Design review of a nanobody against a GyrI-like domain-containing protein

The target is a GyrI-like domain-containing protein from the Terrabacteria group: MKAEFQISDPVRVHLKDTPVMFMRASADSSEAIQQAWARFEAAVGLKGRRFFGSFDNSSREYRVCTELKEADDPRSLGCEAGTLPGGAYLRARLQGEPPAVYDQIPAAVGELLKRSVSDESRPTIEFYRSRNVIDVLLPIS

The starting nanobody, numbered sequentially rather than by an antibody scheme, is: DVQLVESGGGLVQPGGSLRLSCAASESISGIGILAWYRQGPGEQRELVAVIIRADRTYYADSVKGRFTISRDNAKNMVYLLMSNLRPEDTAVYYCNRNNRAPWGQGTQVTVSS

Here is the predicted structure of the unmutated complex.
């Protein structure tokens, strides 16, 4: 049988604050998050954009995000402007074929949790680098 | 800070089942990652199961298909349903948020004939 996904060994990375525009999921369930992605992608379009999911523990808010470009007008697209917090993160790189690869994000989180204590004051981040590469990022001190 | 208190352990025969409970001192509805860990005699603590937000789960290979993690935010509870237990599942089980101190006292599970 072929391997359907790979998770890299976690590495410590440092991110810069990233300006984004975003929408909120209505709840933290998988269904609500998928609906938020569908609305967001329809509003902002896929071409020339990279996407992030972020989850803030204290508010239980999942945000669907893309980097804010100079020409973007978030309000005209039904979006809000914000910042993905920078700082130290532990990154696991998940590779595989969509949509099945998305089911493996929890496994990547599991690998990160074996090696680190999360800084819950910043969000967990899913960085959708390309069609079949997802960086799963857990904030650390 | 949220205190997590484990219960429901005990002595069980191989092939048996147990349901572990984890009672939180405060609301868990704002906690995005909750997990069960275990530590066997002379071993390091290892991750067993994770629940992320409402419904995303992860299981260690050694327990996949036999254990189920769940949460009930209304009751401030996290559960681990363990089935088809094996002697190697013998350990103290801990509930935790994000592998973060302080750890509770845990609950002992012993699988022996």
């Amino acid at each position: 049988m072929k391997a359907e996904f790979q998770i890299s060994d976690p590495v410590r990375v440092h991110l810069k604050d990233t300006p984004v525009m975003f929408m909120r999921a209505s709840a933290d369930s998988s269904e609500a998050i998928q609906q938020a992605w569908a609305r967001f992608e329809a509003a902002v379009g896929l071409k020339g954009r990279r996407f992030f999911g972020s989850f803030d523990n204290s508010s239980r808010e999942y945000r669907v995000c893309t980097e804010l470009k100079e020409a973007d007008d978030p309000r005209s697209l039904g979006c809000e402007a914000g910042t993905l917090p920078g700082g130290a993160y532990l990154r696991a790189r998940l590779q595989g074929e969509p949509p099945a690869v998305y089911d493996q994000i929890p496994a990547a989180v599991g690998e990160l949790l074996k090696r680190s204590v999360s800084d819950e004051s910043r969000p967990t981040i899913e960085f959708y680098r390309s069609r079949n590469v997802i960086d799963v990022l857990l904030p650390i001190s | 800070d949220v205190q997590l208190v484990e219960s429901g352990g005990g002595l069980v025969q191989p092939g048996g089942s147990l349901r572990l409970s984890c009672a939180a001192s405060e609301s868990i509805s704002g906690i995005g990652i909750l997990a069960w860990y275990r530590q066997g005699p002379g071993e390091q603590r290892e991750l067993v199961a994770v629940i992320i937000r409402a419904d995303r789960t992860y299981y260690a290979d050694s327990v996949k298909g036999r254990f189920t993690i769940s949460r009930d935010n209304a009751k401030n509870m996290v559960y681990l349903l363990m089935s088809n237990l094996r002697p190697e599942d013998t350990a103290v089980y801990y509930c935790n948020r994000n592998n973060r101190a302080p750890w509770g006292q845990g609950t002992q599970v012993t699988v022996s004939s």

All structures and binding outcomes here are computed predictions, not measurements.

The first variant puts tyrosine in place of both Gly32 in CDR1 and Arg53 in CDR2. The glycine backbone hydrogen-bonds to target Asn57, while the arginine lies against target Asp28, Ile33, Phe55 and Tyr62 and forms a salt bridge with Glu126. All told, the variant is predicted to bind more strongly, and it becomes the current lead. Tyr32 meets target Asp28, Phe55 and Arg60 through Tyr62, bonding to the Tyr62 backbone. Tyr53 keeps the hydrophobic contacts and hydrogen-bonds to target Glu126, and binder Ser27 and Gly30 gain backbone bonds to target Arg60 and Asp28, respectively. Rings plausibly suit this partly aromatic patch, though neither mutation can be credited alone.

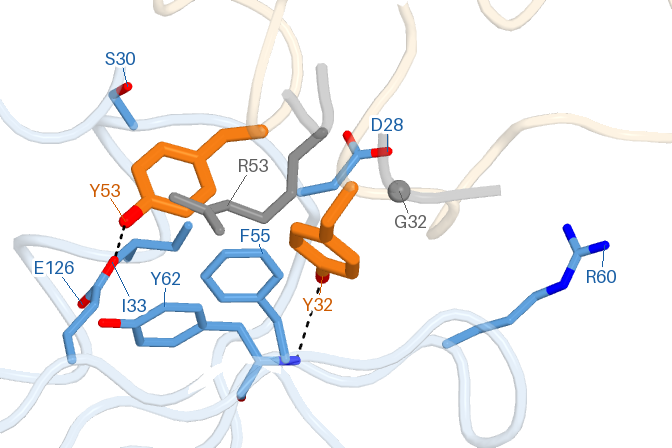
Tyrosines in place of Gly32 and Arg53 near target Phe55, Tyr62 and Glu126, with old side chains gray, new ones orange and target residues blue. These views use one predicted model apiece and draw its polar contacts as dashes; the text goes by what most predictions agree on, which may be fewer bonds.

Next come alanine in place of Gly30 and phenylalanine in place of Tyr53, which hydrogen-bond to target Asp28 and Glu126, respectively. The predicted outcome is a greatly destabilized complex. Ala30 only grazes the target, and Phe53 stays against target Phe55 and Tyr62 but lacks the hydroxyl to bond with Glu126. Losing that hydroxyl, glycine's backbone freedom or both may be responsible.

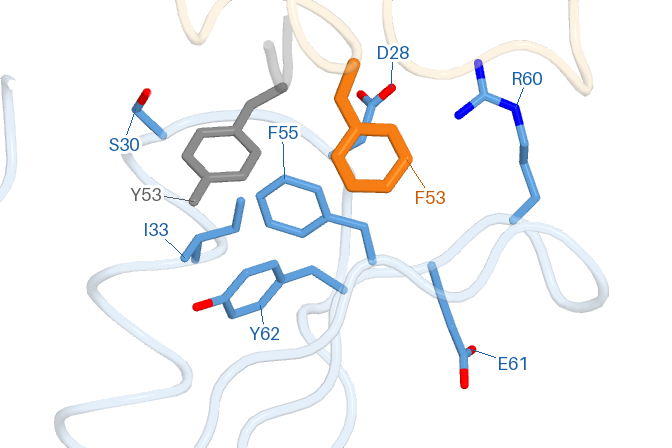
Phenylalanine in place of Tyr53, with target Asp28, Phe55 and Tyr62.

The same two bonding positions then take asparagine in place of Gly30 and glutamate in place of Tyr53. The pair is a large loss for predicted binding. The nanobody shifts on the target, the Asn30 backbone bonds to target Asn57, and Glu53 sits close to target Glu126. Repulsion between the two carboxylates probably contributes.

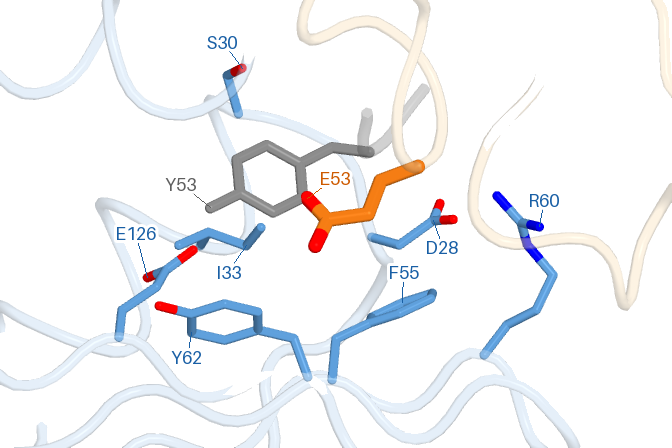
Glutamate in place of Tyr53, with target Asp28, Phe55 and Glu126.

Another variant has tyrosine in place of Ile31 in CDR1 and arginine in place of Tyr58 in CDR2. Ile31 rests against target Asn57 and Arg60, and Tyr58 covers Pro106, Ala107 and Gly110 on a target helix. All told, this variant is expected to bind far more weakly. It cannot be placed reliably on the target, so there are no contacts to explain the loss.

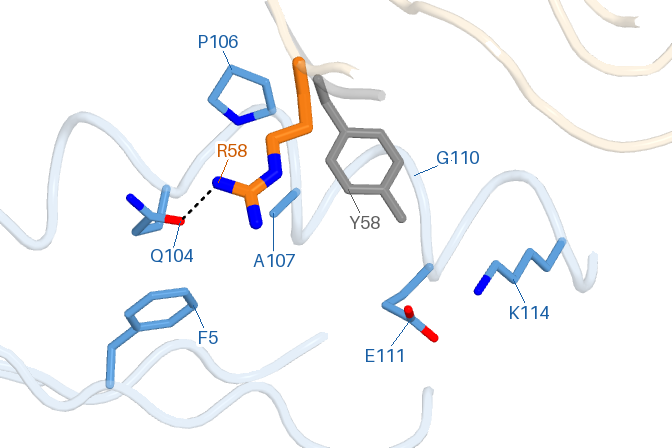
Arginine in place of Tyr58, with target Pro106, Ala107 and Gly110.

Serine in place of Tyr32 is paired with lysine in place of Arg100 in CDR3. The tyrosine spans the patch around target Phe55, while the arginine touches target Val117, bonds to the Ser118 backbone and pairs with Glu120. The modelled outcome is a complex of about the same stability. Ser32 retains only target Phe55 and Lys100 only target Val117, and the backbone bonds from binder Ser27 and Gly30 disappear. Neither large side chain appears essential, although one mutation could be offsetting the other.

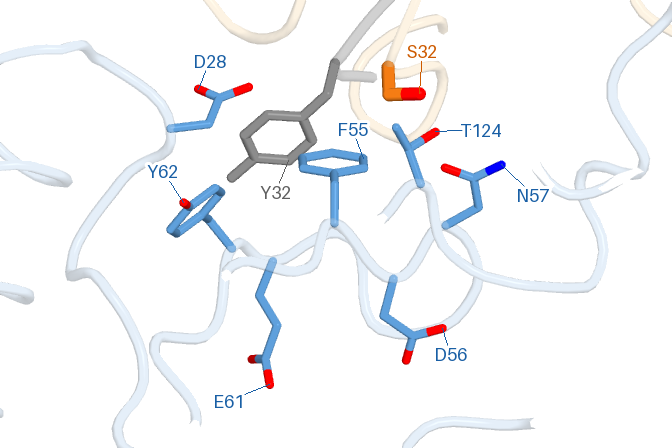
Serine in place of Tyr32, with target Asp28, Phe55 and Tyr62.

Glutamine in place of Ile28, a CDR1 residue that skims target Asp28 and Arg60, comes with asparagine in place of the helix-covering Tyr58. The combination is roughly binding-neutral in the prediction. Gln28 makes no lasting contact, and Asn58 keeps target Pro106 and Ala107 but not Gly110. A smaller neutral side chain seems adequate against this part of the helix.

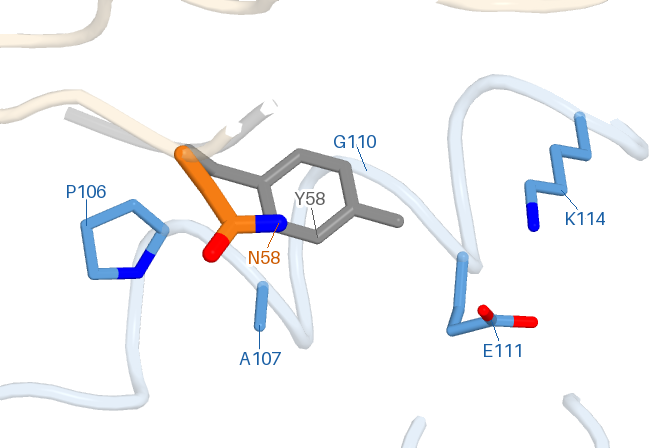
Asparagine in place of Tyr58, with target Pro106, Ala107 and Gly110.

Within CDR2, glutamate goes in place of Asp55, which hydrogen-bonds to the backbone and side chain of target Ser30, and phenylalanine in place of Tyr58 on the helix. All told, the variant is computed to bind more weakly. Phe58 preserves the tyrosine's contacts, whereas Glu55 loses hold of the target. The likelier cause is that glutamate's extra methylene carries its carboxylate out of bonding position.

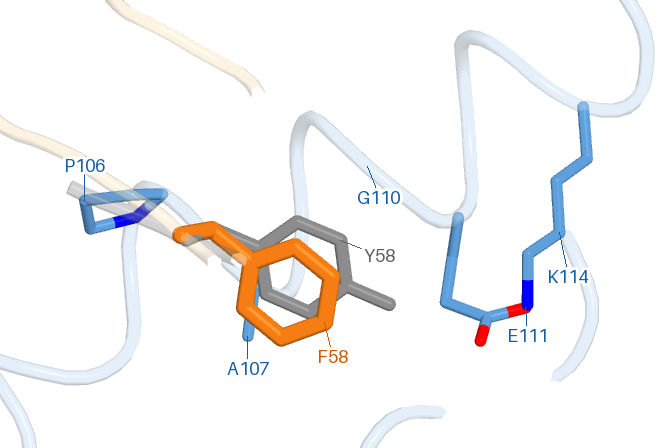
Phenylalanine in place of Tyr58, with target Pro106, Ala107 and Gly110.

A single mutation puts valine in place of Ile52, a CDR2 residue lying against target Ile105, Pro106 and Val109. The predicted outcome is a more stable complex, and this becomes the current lead. Val52 keeps target Pro106 and Val109, binder Arg56 gains a hydrogen bond to target Ser30, and binder Val50 leaves target Leu113. The smaller hydrophobic side chain may let the loop settle more comfortably beside the helix.

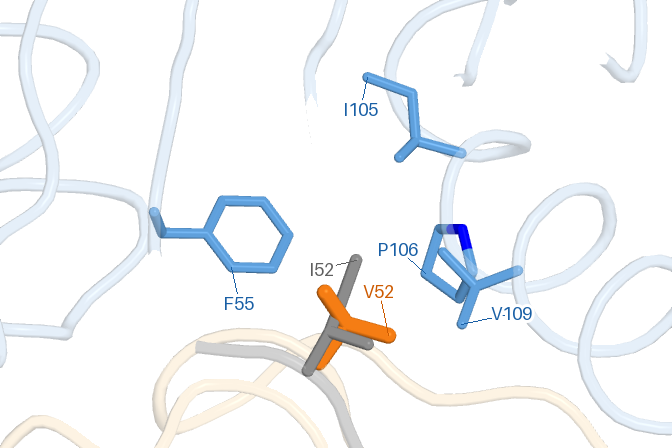
Valine in place of Ile52, with target Ile105, Pro106 and Val109.

Glutamine in place of Ile31 is then combined with tyrosine in place of Ala54 in CDR2. Ile31 leans on target Arg60, and Ala54 fits against target Asp28 and Ser29, bonding backbone to backbone with Asp28. These mutations are a large loss for modelled binding. Gln31 makes only glancing contact, Tyr54 reaches target Ser29, Ser30 and Ile33, and binder Glu26, Ser27 and Ser29 lose their links to target Arg60. Crowding at position 54 or poorer support from position 31 could be displacing CDR1.

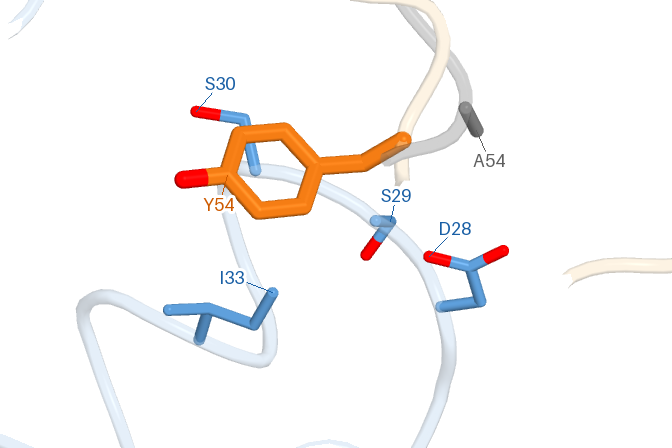
Tyrosine in place of Ala54, with target Asp28, Ser29, Ser30 and Ile33.

The next variant has tryptophan in place of the peripheral Ile28 and proline in place of Ile31, the neighbor of target Arg60. All told, it is predicted to bind much more weakly. Trp28 finds no stable partner, Pro31 only brushes target Asn57 and Arg60, and binder Glu26, Ser27 and Gly30 lose their polar contacts. Proline's constrained backbone may distort the loop.

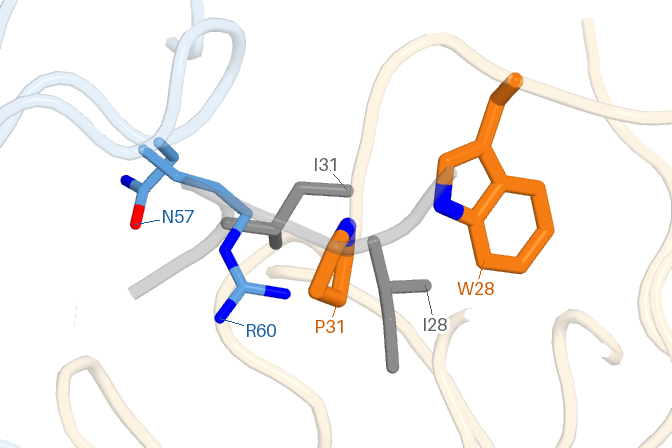
Tryptophan in place of Ile28 and proline in place of Ile31, with target Asn57 and Arg60.

Tyrosine in place of the lightly engaged Ile28 accompanies lysine in place of Arg97, a CDR3 residue salt-bridged to target Glu120. The computed outcome is a much less stable complex. Lys97 keeps the salt bridge and Tyr28 has no persistent contact, yet CDR1 loses bonds to target Arg60 and Asp28. Contacts at the mutated sites do not explain so large a drop.

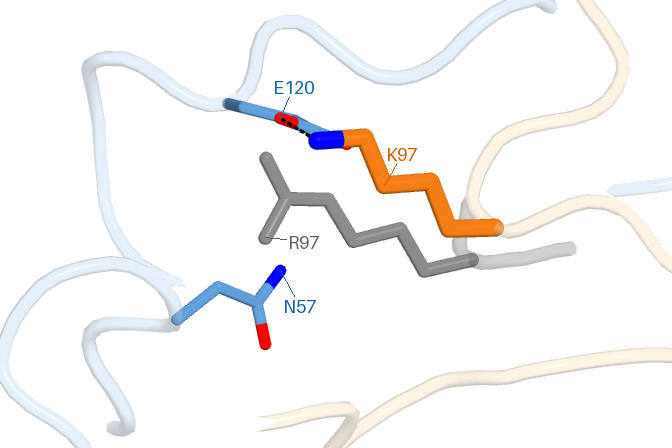
Lysine in place of Arg97, with target Asn57 and Glu120.

In CDR3, glycine goes in place of Arg100, which also pairs with target Glu120, and proline in place of Ala101, which has no regular target partner. The pair is a gain for predicted binding and joins the current lead. Gly100 just grazes target Val117, Pro101 stays out of contact, and target Glu120 loses both that salt bridge and its hydrogen bond from binder Asn98. The contacts do not account for the gain, though a more favorable loop shape might.

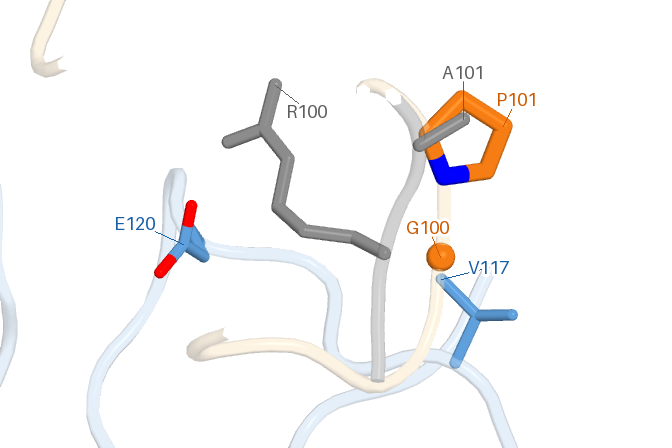
Glycine in place of Arg100 and proline in place of Ala101, with target Val117 and Glu120.

Alanine in place of Gly30, whose backbone bonds to target Asp28, now comes with lysine in place of Tyr32, which lies against target Phe55 and Tyr62. All told, the variant is expected to bind far more weakly. Lys32 forms a salt bridge with target Asp28 and Ala30 meets target Arg60, but binder Ser27, Ser29 and Ile31 lose their contacts with that arginine. Since position 32 tolerates serine in another variant, suspicion falls on the loss of glycine, without clearing lysine.

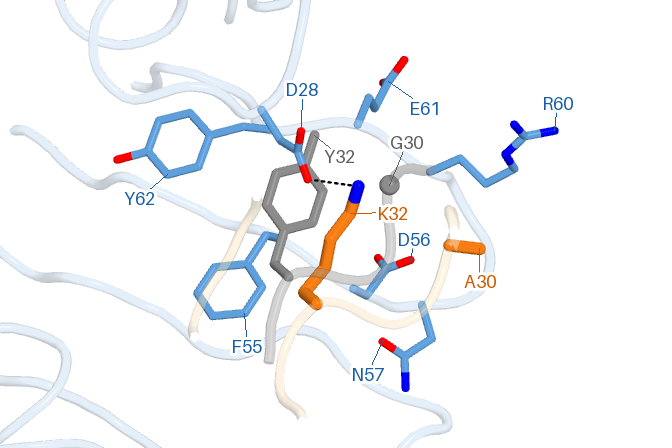
Alanine in place of Gly30 and lysine in place of Tyr32, with target Asp28, Phe55 and Arg60.

Proline in place of Gly30 and asparagine in place of Asp55 alter the residues that bond to target Asp28 and Ser30, respectively. The predicted outcome is a destabilized complex. Pro30 hardly reaches target Asp28, and Asn55 holds no steady contact. Proline may restrict CDR1, and a neutral amide may serve target Ser30 less well than a carboxylate, but the effects cannot be separated.

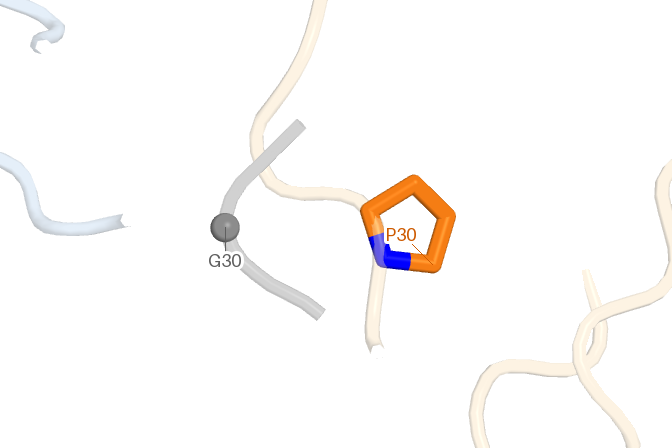
Proline in place of Gly30, with the old binder laid onto the new pose.

Leucine in place of Ile28 changes only a residue at the fringe of target Asp28 and Arg60. The mutation is essentially binding-neutral in the model and is not kept. Leu28 makes the same faint contacts, suggesting that side-chain branching matters little here.

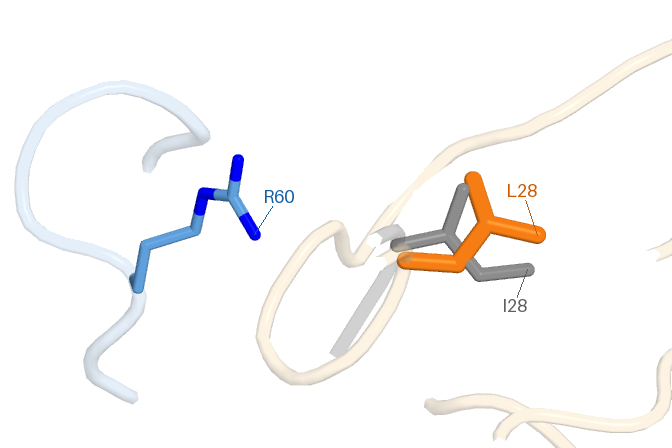
Leucine in place of Ile28, with target Arg60.

Tryptophan in place of Ile28, at that same fringe, also appears alone. All told, this variant is predicted to bind about as well as the current lead, which stays. Trp28 likewise only skims target Asp28 and Arg60. This points to Pro31 as the likely problem in the earlier pairing, although CDR3 differs between the two comparisons.

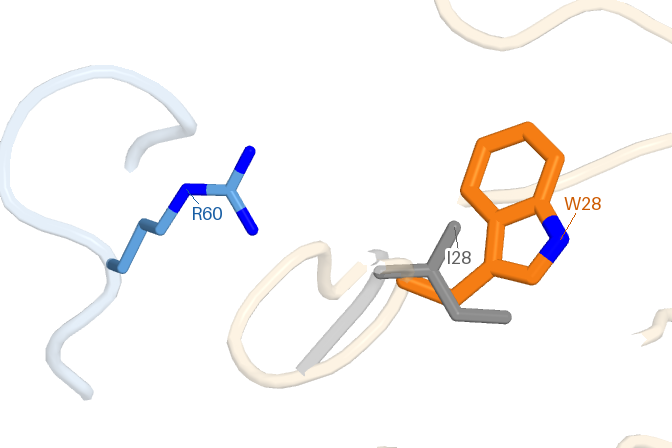
Tryptophan in place of Ile28, with target Arg60.

The best design overall carries Tyr32, Val52, Tyr53, Gly100 and Pro101. It has a confidently modelled interface and is predicted to bind far more strongly than the starting nanobody. Its sequence is: DVQLVESGGGLVQPGGSLRLSCAASESISGIYILAWYRQGPGEQRELVAVIVYADRTYYADSVKGRFTISRDNAKNMVYLLMSNLRPEDTAVYYCNRNNGPPWGQGTQVTVSS

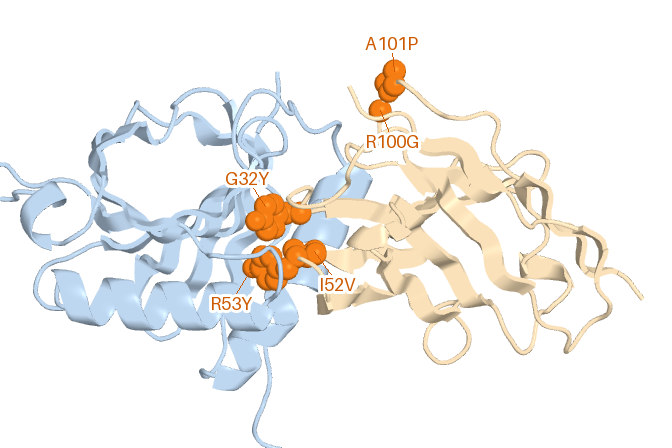
The whole final complex, with the target pale blue, the binder pale orange and the side chains that differ from the start as orange spheres.

The predictions favor a binder whose CDR2 combines compact side chains with a polar aromatic. Tyrosine at position 53 covers target Ile33, Phe55 and Tyr62 while bonding to Glu126, and variants carrying phenylalanine or glutamate there fare much worse. Valine at 52, the only gain isolated to one mutation, suits target Pro106 and Val109. Alanine at 54 and aspartate at 55 fit target Asp28 through Ser30, and variants that enlarge either residue or remove the charge lose ground. Position 58 meets the target helix with tyrosine and appears to accept asparagine, while the variant with arginine there does poorly.

In CDR1, the predictions favor keeping Gly30 and Ile31, within a loop whose backbone bonds to target Asp28 and Arg60. Every variant replacing either is predicted to bind more weakly, though each carries a second mutation. Tyrosine at 32 gives broad contact but may be replaceable, and position 28 offers no apparent gain. In CDR3, the favored design holds target Glu120 with Arg97, bonds to the target backbone through Asn98 and Asn99, and continues with glycine and proline. Salt bridges alone are a poor guide on this surface, and the predictions give no support to trading the fit of these loops for another charge pair.